# Nanobody variants against a DUF2218 domain-containing protein

The binder covers a mostly helical surface, with a few adjoining loop residues, on a DUF2218 domain-containing protein from Actinomycetes.

Target sequence: MPQAHAEVRTERAQRYLKQLASHLGERCEITEETDSTRITLPQDRATGHCLLTPRAETLTLHAEADTADDLASVQDVIGRHLERFGERDGLTVAWSAEQPQQ

Starting nanobody: EVQLVESGGGLVQPGGSLRLSCAASGFNFGDSFMYWVRQAPGKGLEWVSEIFPDGDDTKYPQSVRGRFTISRDNAKNTLYLQMNSLRPEDTAVYYCAKPDPFDTSGPSSLEKLVRGQGTLVTVSS

Backbone model:
Amino acid sequence: MPQAHAEVRTERAQRYLKQLASHLGERCEITEETDSTRITLPQDRATGHCLLTPRAETLTLHAEADTADDLASVQDVIGRHLERFGERDGLTVAWSAEQPQQ
Amino acid sequence: EVQLVESGGGLVQPGGSLRLSCAASGFNFGDSFMYWVRQAPGKGLEWVSEIFPDGDDTKYPQSVRGRFTISRDNAKNTLYLQMNSLRPEDTAVYYCAKPDPFDTSGPSSLEKLVRGQGTLVTVSS
Repeated sequence: MPQAHAEVRTERAQRYLKQLASHLGERCEITEETDSTRITLPQDRATGHCLLTPRAETLTLHAEADTADDLASVQDVIGRHLERFGERDGLTVAWSAEQPQQ
Repeated sequence: EVQLVESGGGLVQPGGSLRLSCAASGFNFGDSFMYWVRQAPGKGLEWVSEIFPDGDDTKYPQSVRGRFTISRDNAKNTLYLQMNSLRPEDTAVYYCAKPDPFDTSGPSSLEKLVRGQGTLVTVSS
């Protein structure tokens, strides 16, 4: 499966995760997991999701989708909105090529 | 079922003030960025202001900075725009707007914002 990941440096990972999930929850399925939140795009936009894991000084993003085009949609929705929410903190999301099992 | 209903527009003299309101429903207002955008006669949409979901951070273009103040009352699902020192070039239809959840937000995507019907502000002698 096409995959991508990013490490976003921020001390406000929990806050940004909550804001993003609440905003996207209007259209996306939000699933809470033990240490992470999964945001799944609706099927009419893409077949894909992003798993977000907050840490003390980072927010870890792992995007996965059925096709490269769907992956790009996941990256765009998640990454651009997160950069938007974190603009005052200078957040940037740099996606990297899929890394086998971290 | 998103609804945004603007009010408070009208005719005002240069140097005057107006306060616009926007009643919002059908979405999680308190968790959404909110915008004011405007469209002057014969012109395209222009971004006027942005406010973060918690209300603590706001942004303005240079054309209105220091004169306009965006605010929100999340308990009442209401967005406001206080407009002071109004000029004839502020004449426009003003729209309350929210981002589409799947589009990148910001000035480059103004046409993708979900807008209300607008309220007309006319600044004239």

All structures and outcomes are computed, and none is measured in a laboratory. Numbering is sequential along each chain, not by an antibody scheme. Substitutions are always in the binder, whose binding loops are CDR1 to CDR3.

1. Phenylalanine 33 changes to aspartate, tyrosine 35 to glutamine and aspartate 57 to glutamate. The starting nanobody has no reliable placement, so its contacts are unknown. The modeled complex suggests that these substitutions loosen binding, and the start is retained. The variant's placement is also uncertain, leaving the result unexplained.

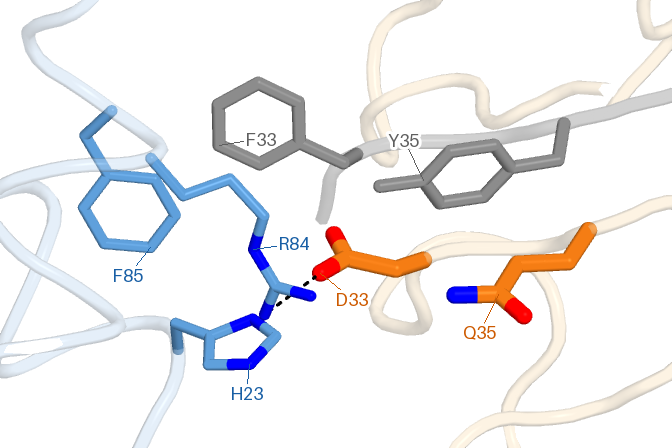
Phenylalanine 33 to aspartate and tyrosine 35 to glutamine, with old side chains gray, new ones orange, and target His23, Arg84 and Phe85 blue. Throughout, dashed lines are the polar contacts of just the one model drawn; the text goes by what most predictions agree on, which may be fewer bonds.

2. In CDR3, still without known contacts, aspartate 100 changes to glycine, phenylalanine 102 to isoleucine and glycine 106 to lysine. Calculations indicate that this strongly favors complex formation, making it the best design so far. Ile102 rests against target Arg27 and Pro42, Gly100 grazes His23 and Glu26, and Lys106 has no steady partner. Removing an acid near Glu26 may help, but no substitution is isolated.

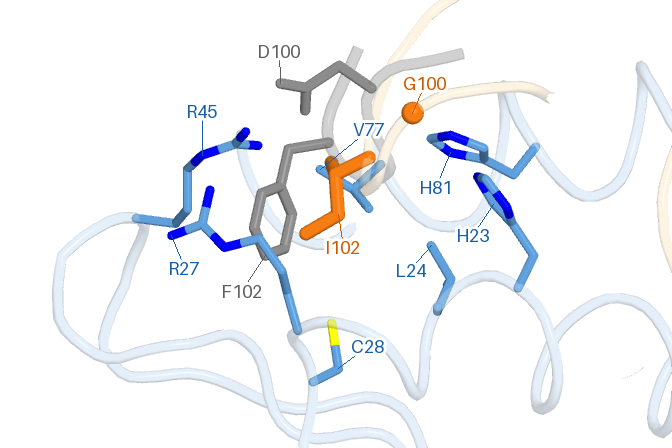
Phenylalanine 102 to isoleucine and aspartate 100 to glycine, near target His23, Arg27 and Val77.

3. Phenylalanine 52, which lies against target Glu87, changes to asparagine. The predicted effect is to boost binding, and the substitution is carried forward. Asn52 only brushes target Arg88, binder Glu50 and Asp57 approach the like-charged Glu87, and binder Asp54 loses a hydrogen bond to Gln19. These contacts do not explain the gain.

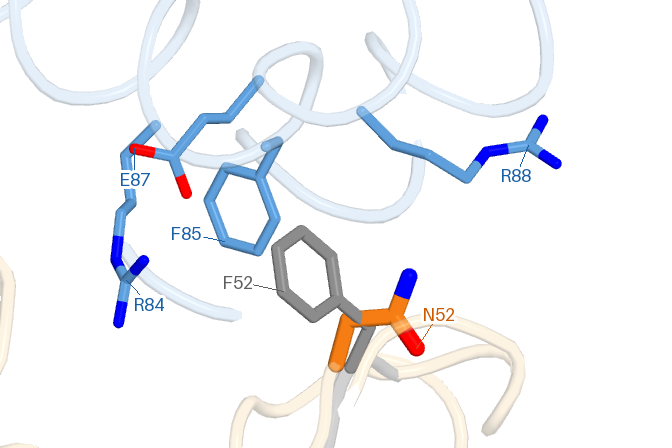
Phenylalanine 52 to asparagine, beside target Glu87 and Arg88.

4. Proline 53, packed against target Gln19 and Phe85, changes to alanine, and lysine 106, grazing Glu87, to proline. Affinity is estimated to be lower than that of design 3. Ala53 lightly touches target Arg15 and Gln19, and Pro106 brushes Arg80. Lost packing or a constrained CDR3 could be responsible.

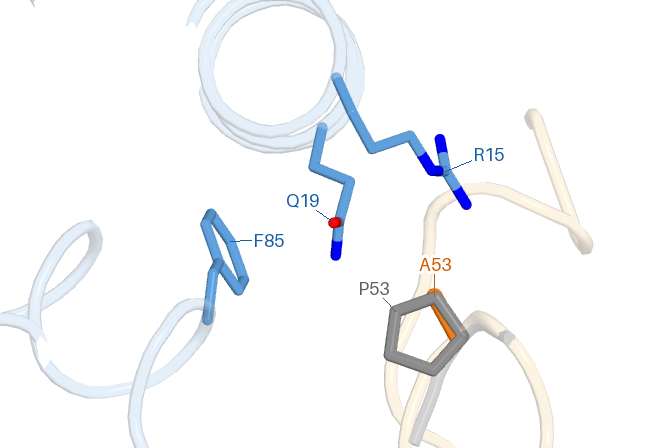
Proline 53 to alanine, with target Arg15, Gln19 and Phe85.

5. Asparagine 28, hydrogen-bonded to target Ser22, changes to aspartate, lysine 59, paired with Glu87, to arginine, and isoleucine 102 to leucine. Ile102 occupies a pocket of target Arg27, Cys28, Pro42, Arg45 and Val77. One would expect much weaker binding than with design 3. Asp28 and Arg59 preserve the old contacts and binder Thr104 gains Arg80, but Leu102 loses Cys28 and Val77. Poorer pocket fit may contribute.

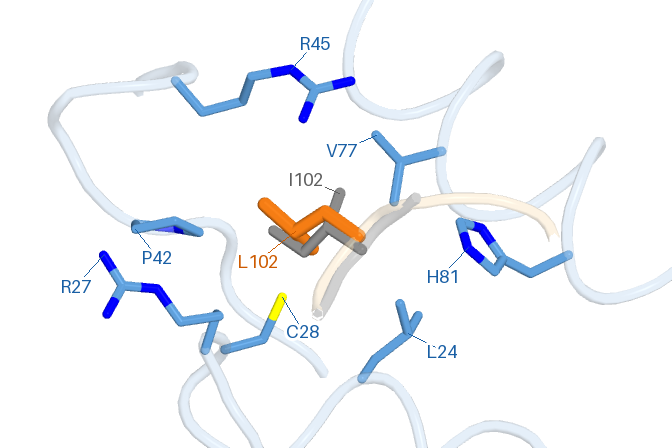
Isoleucine 102 to leucine, among target Arg27, Cys28, Pro42 and Val77.

6. Aspartate 31 changes to lysine, and lysine 106, at the edge of target Glu87, to arginine. Asp31 forms salt bridges with target Arg15 and Lys18 and a hydrogen bond with Ser22. Predicted affinity falls sharply, and the binder cannot be placed reliably. A positive charge facing two basic residues is a plausible cause.

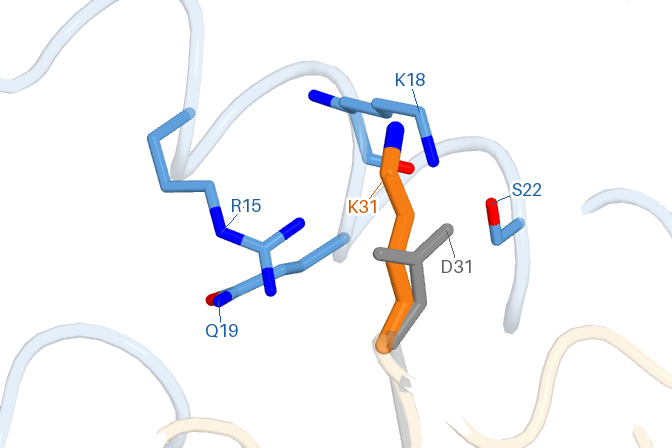
Aspartate 31 to lysine, overlaid on the earlier pose near target Arg15 and Lys18.

7. Aspartate 31, the partner of target Arg15, Lys18 and Ser22, changes alone to tyrosine. The model suggests much looser binding than with design 3. Tyr31 packs against these residues without the salt bridges or hydrogen bond, and binder Ile102 loses Val77. Packing apparently cannot replace the acid's polar interactions.

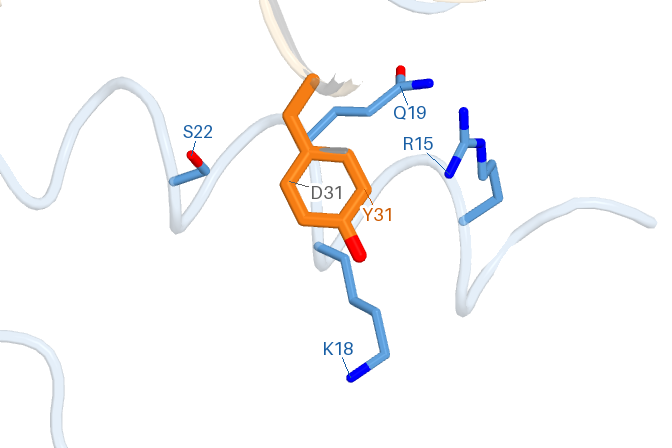
Aspartate 31 to tyrosine, with target Arg15, Lys18, Gln19 and Ser22.

8. Glycine 100, skimming target His23 and Glu26, changes to tyrosine, and serine 105, skimming Arg84, to glutamate. Calculations indicate a roughly neutral effect, so design 3 stays. Tyr100 meets target Arg27 and other binder residues gain packing on Lys18 and His23. Glu105 has no stable partner, and binder Asp56 loses its salt bridge to Arg88, so gains and losses may cancel.

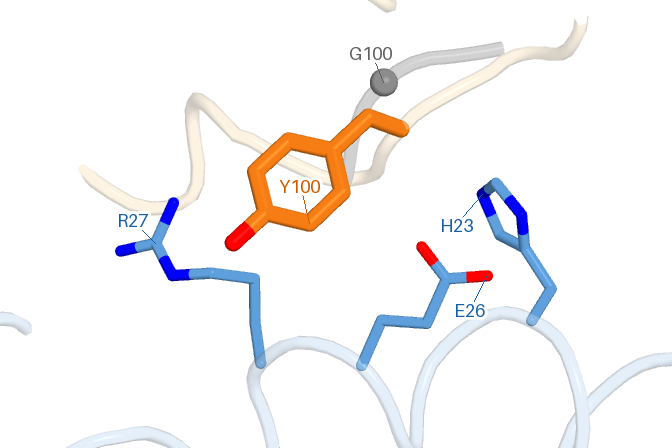
Glycine 100 to tyrosine, near target His23, Glu26 and Arg27.

9. Proline 53 changes to threonine, lysine 59 to glutamate and isoleucine 102 to methionine. The originals contact target Gln19 and Phe85, Glu87, and the pocket, respectively. The predicted effect is to reduce binding greatly. No dependable pose emerges, although repulsion between binder Glu59 and target Glu87 could add to disturbed packing.

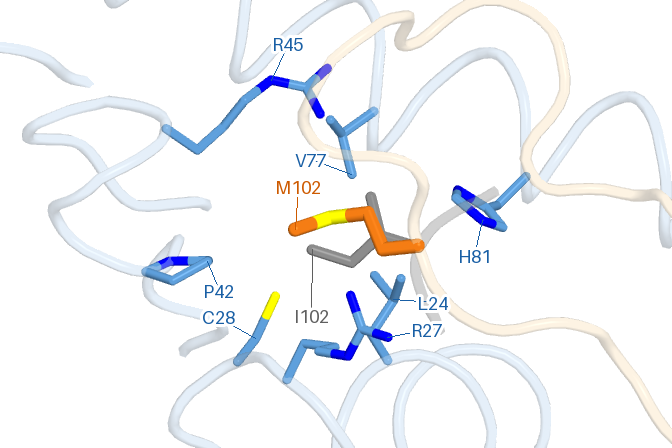
Isoleucine 102 to methionine, among target Arg27, Pro42 and Val77.

10. Aspartate 56, salt-bridged to target Arg88, changes to tryptophan, and isoleucine 102, in the pocket, to glutamine. Estimated affinity is far below that of design 3, and placement is uncertain. Losing the charge pair and putting a polar amide in the pocket may both be costly.

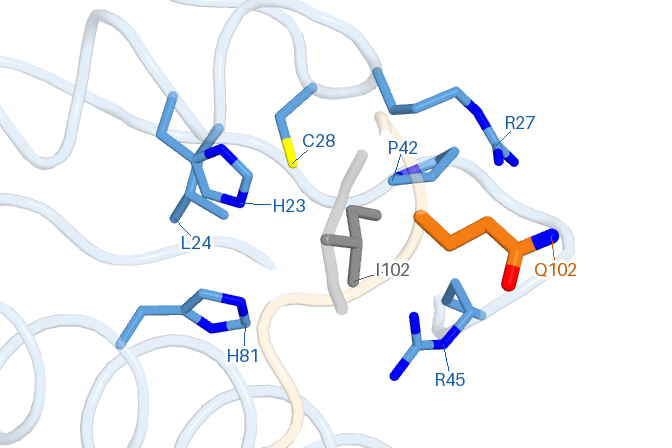
Isoleucine 102 to glutamine, overlaid on the earlier pose near target Leu24, Arg27 and Pro42.

11. Glycine 30, whose backbone bonds to target Arg15, changes to aspartate. Aspartate 31, paired with Arg15 and Lys18, and isoleucine 102, in the pocket, both change to phenylalanine. This variant is expected to bind far more weakly. Phe102 adds target Leu24 to its contacts, but CDR1 loses the backbone bond and salt bridges, and binder Pro53 loses its packing. Given design 7, removing Asp31 probably contributes.

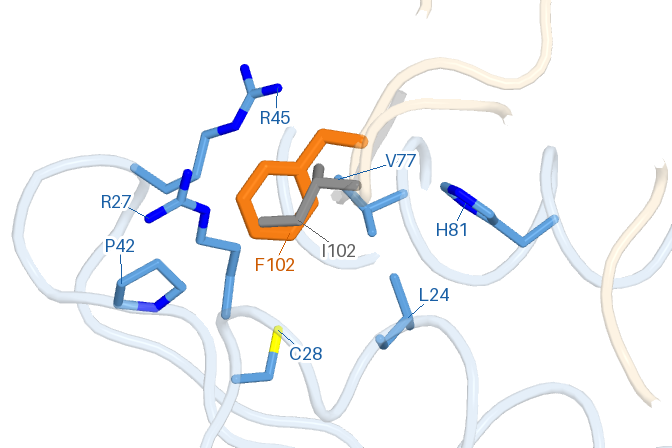
Isoleucine 102 to phenylalanine, among target Leu24, Arg27 and Val77.

12. Glycine 30 and aspartate 31, both bonded to target Arg15, change to glutamate, and phenylalanine 33, resting on Arg84 and Phe85, to leucine. Computed affinity drops steeply, with no trustworthy pose. Keeping a negative charge at position 31 seems insufficient here, though the three effects cannot be separated.

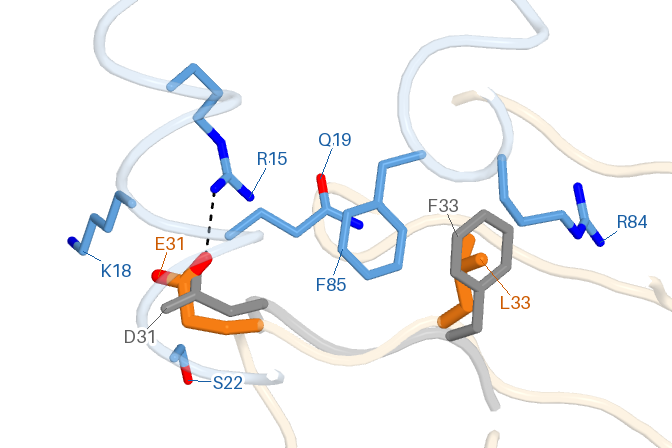
Aspartate 31 to glutamate and phenylalanine 33 to leucine, with target Arg15, Lys18, Arg84 and Phe85.

13. Glutamate 50, salt-bridged to target Arg84, and aspartate 54, bridged to Arg12 and Arg15, both change to tyrosine. Modeling suggests that binding loosens greatly, and the new contacts are unresolved. The likely cause is the removal of acids that pair with these arginines.

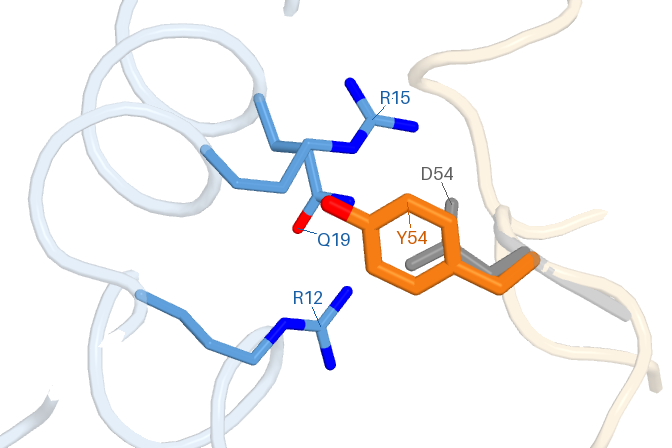
Aspartate 54 to tyrosine, overlaid on the earlier pose near target Arg12, Arg15 and Gln19.

14. Aspartate 31 changes to tyrosine, proline 101 to valine and lysine 106 to proline. The originals respectively pair with target Arg15 and Lys18, lean on Arg27 and graze Glu87. Calculations indicate that this strongly disfavors complex formation, and they yield no reliable pose. Tyr31 is unfavorable alone and may explain much of the loss.

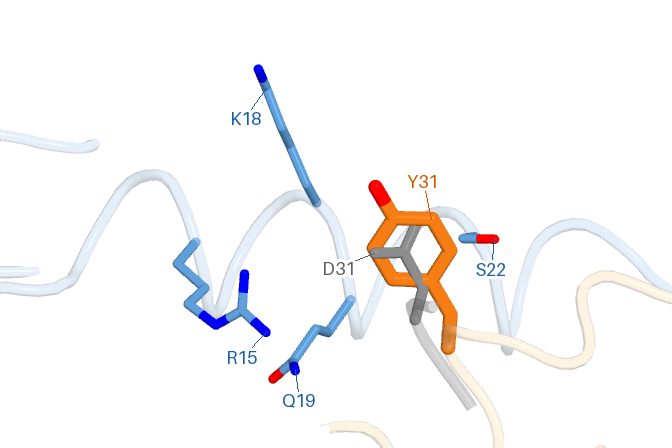
Aspartate 31 to tyrosine, beside target Arg15, Lys18 and Ser22.

15. Phenylalanine 33, against target Arg84 and Phe85, changes to tyrosine, and threonine 104, brushing His23, His81 and Arg84, to asparagine. The predicted effect is a large reduction in binding, without a settled pose. One or both sites may have little room for a different polar group.

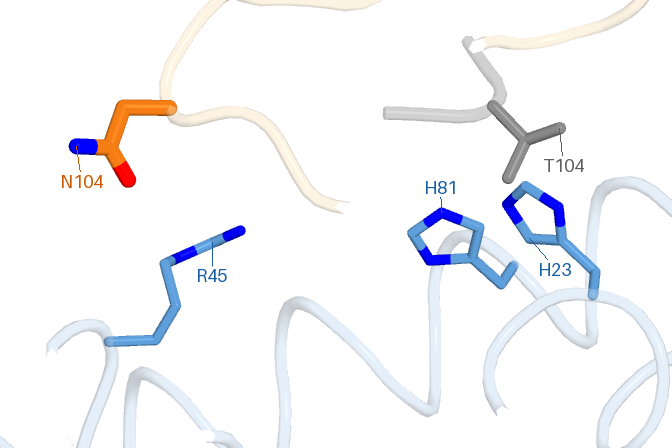
Threonine 104 to asparagine, overlaid on the earlier pose near target His23, Arg45 and His81.

16. Aspartate 56, paired with target Arg88, changes to lysine, and isoleucine 102, in the pocket, to leucine. Affinity is estimated to be far lower than that of design 3. Lys56 still touches Arg88, but the salt bridge passes to binder Asp54, and CDR1 loses its bonds to target Arg15. Leu102 again misses target Cys28 and Val77, so both charge reversal and pocket fit may matter.

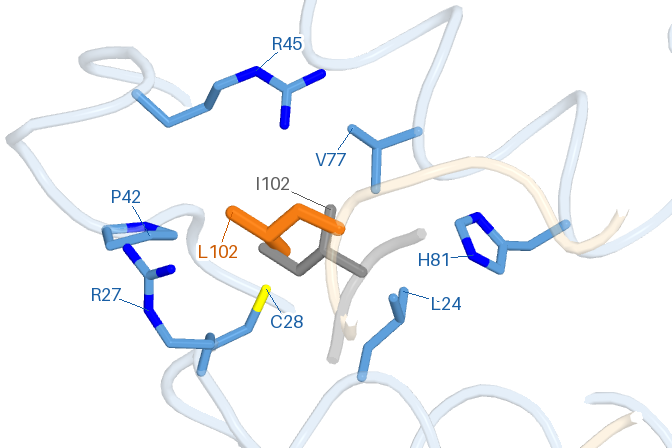
Isoleucine 102 to leucine, with target Cys28, Pro42, Arg45 and Val77.

17. Isoleucine 102, in the pocket, changes to phenylalanine, and serine 108, without a steady partner, to proline. One would expect tighter binding than with design 3, and this becomes the best design so far. Phe102 adds packing on target Leu24 and His81, and its backbone and binder Thr104 hydrogen-bond to Arg80. The ring probably fills the pocket better, although Pro108, which makes no lasting contact, may help shape the loop.

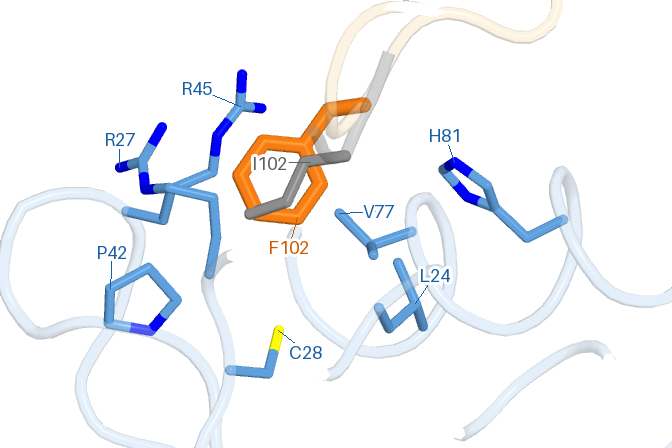
Isoleucine 102 to phenylalanine, with target Leu24, Cys28, Val77 and His81.

18. Glutamate 50, salt-bridged to target Arg84 but close to Glu87, changes to asparagine. Predicted affinity goes down sharply from design 17. Asn50 has no steady partner, and although CDR3 gains hydrogen bonds, CDR1 loses bonds to target Arg15 and Ser22. The Arg84 bridge appears to outweigh any repulsion from Glu87.

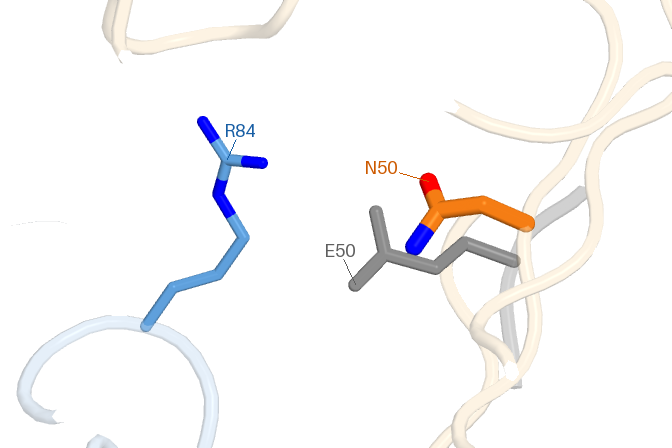
Glutamate 50 to asparagine, beside target Arg84.

Design 17 is the best overall, with a confidently modeled interface and far better predicted binding than the start. It carries Asn52, Gly100, Lys106 and Pro108, while position 102 returns to its starting phenylalanine.

Final sequence: EVQLVESGGGLVQPGGSLRLSCAASGFNFGDSFMYWVRQAPGKGLEWVSEINPDGDDTKYPQSVRGRFTISRDNAKNTLYLQMNSLRPEDTAVYYCAKPGPFDTSKPPSLEKLVRGQGTLVTVSS

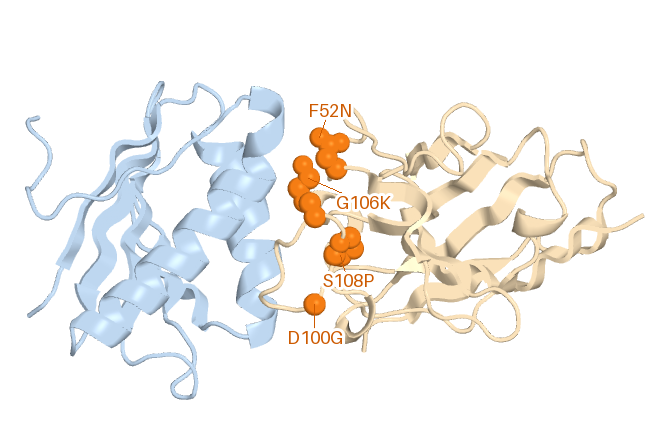
The final complex, with the target pale blue, the binder pale orange and side chains that differ from the start as orange spheres.

On this arginine-rich surface, the predictions favor well-placed binder acids: Asp31 against target Arg15 and Lys18, Glu50 against Arg84, Asp54 against Arg12 and Arg15, and Asp56 against Arg88. Single substitutions support the first two, whereas the others rest on combined changes. The predictions also favor a large hydrophobic residue at binder position 102, with phenylalanine contacting the pocket most fully. The preferred design keeps Phe33 and Pro53 against target Phe85 and has asparagine rather than phenylalanine at 52. Variants that remove or reverse those acids fare poorly in the models, as do those with leucine, methionine or glutamine at 102, although these three appear only alongside other substitutions.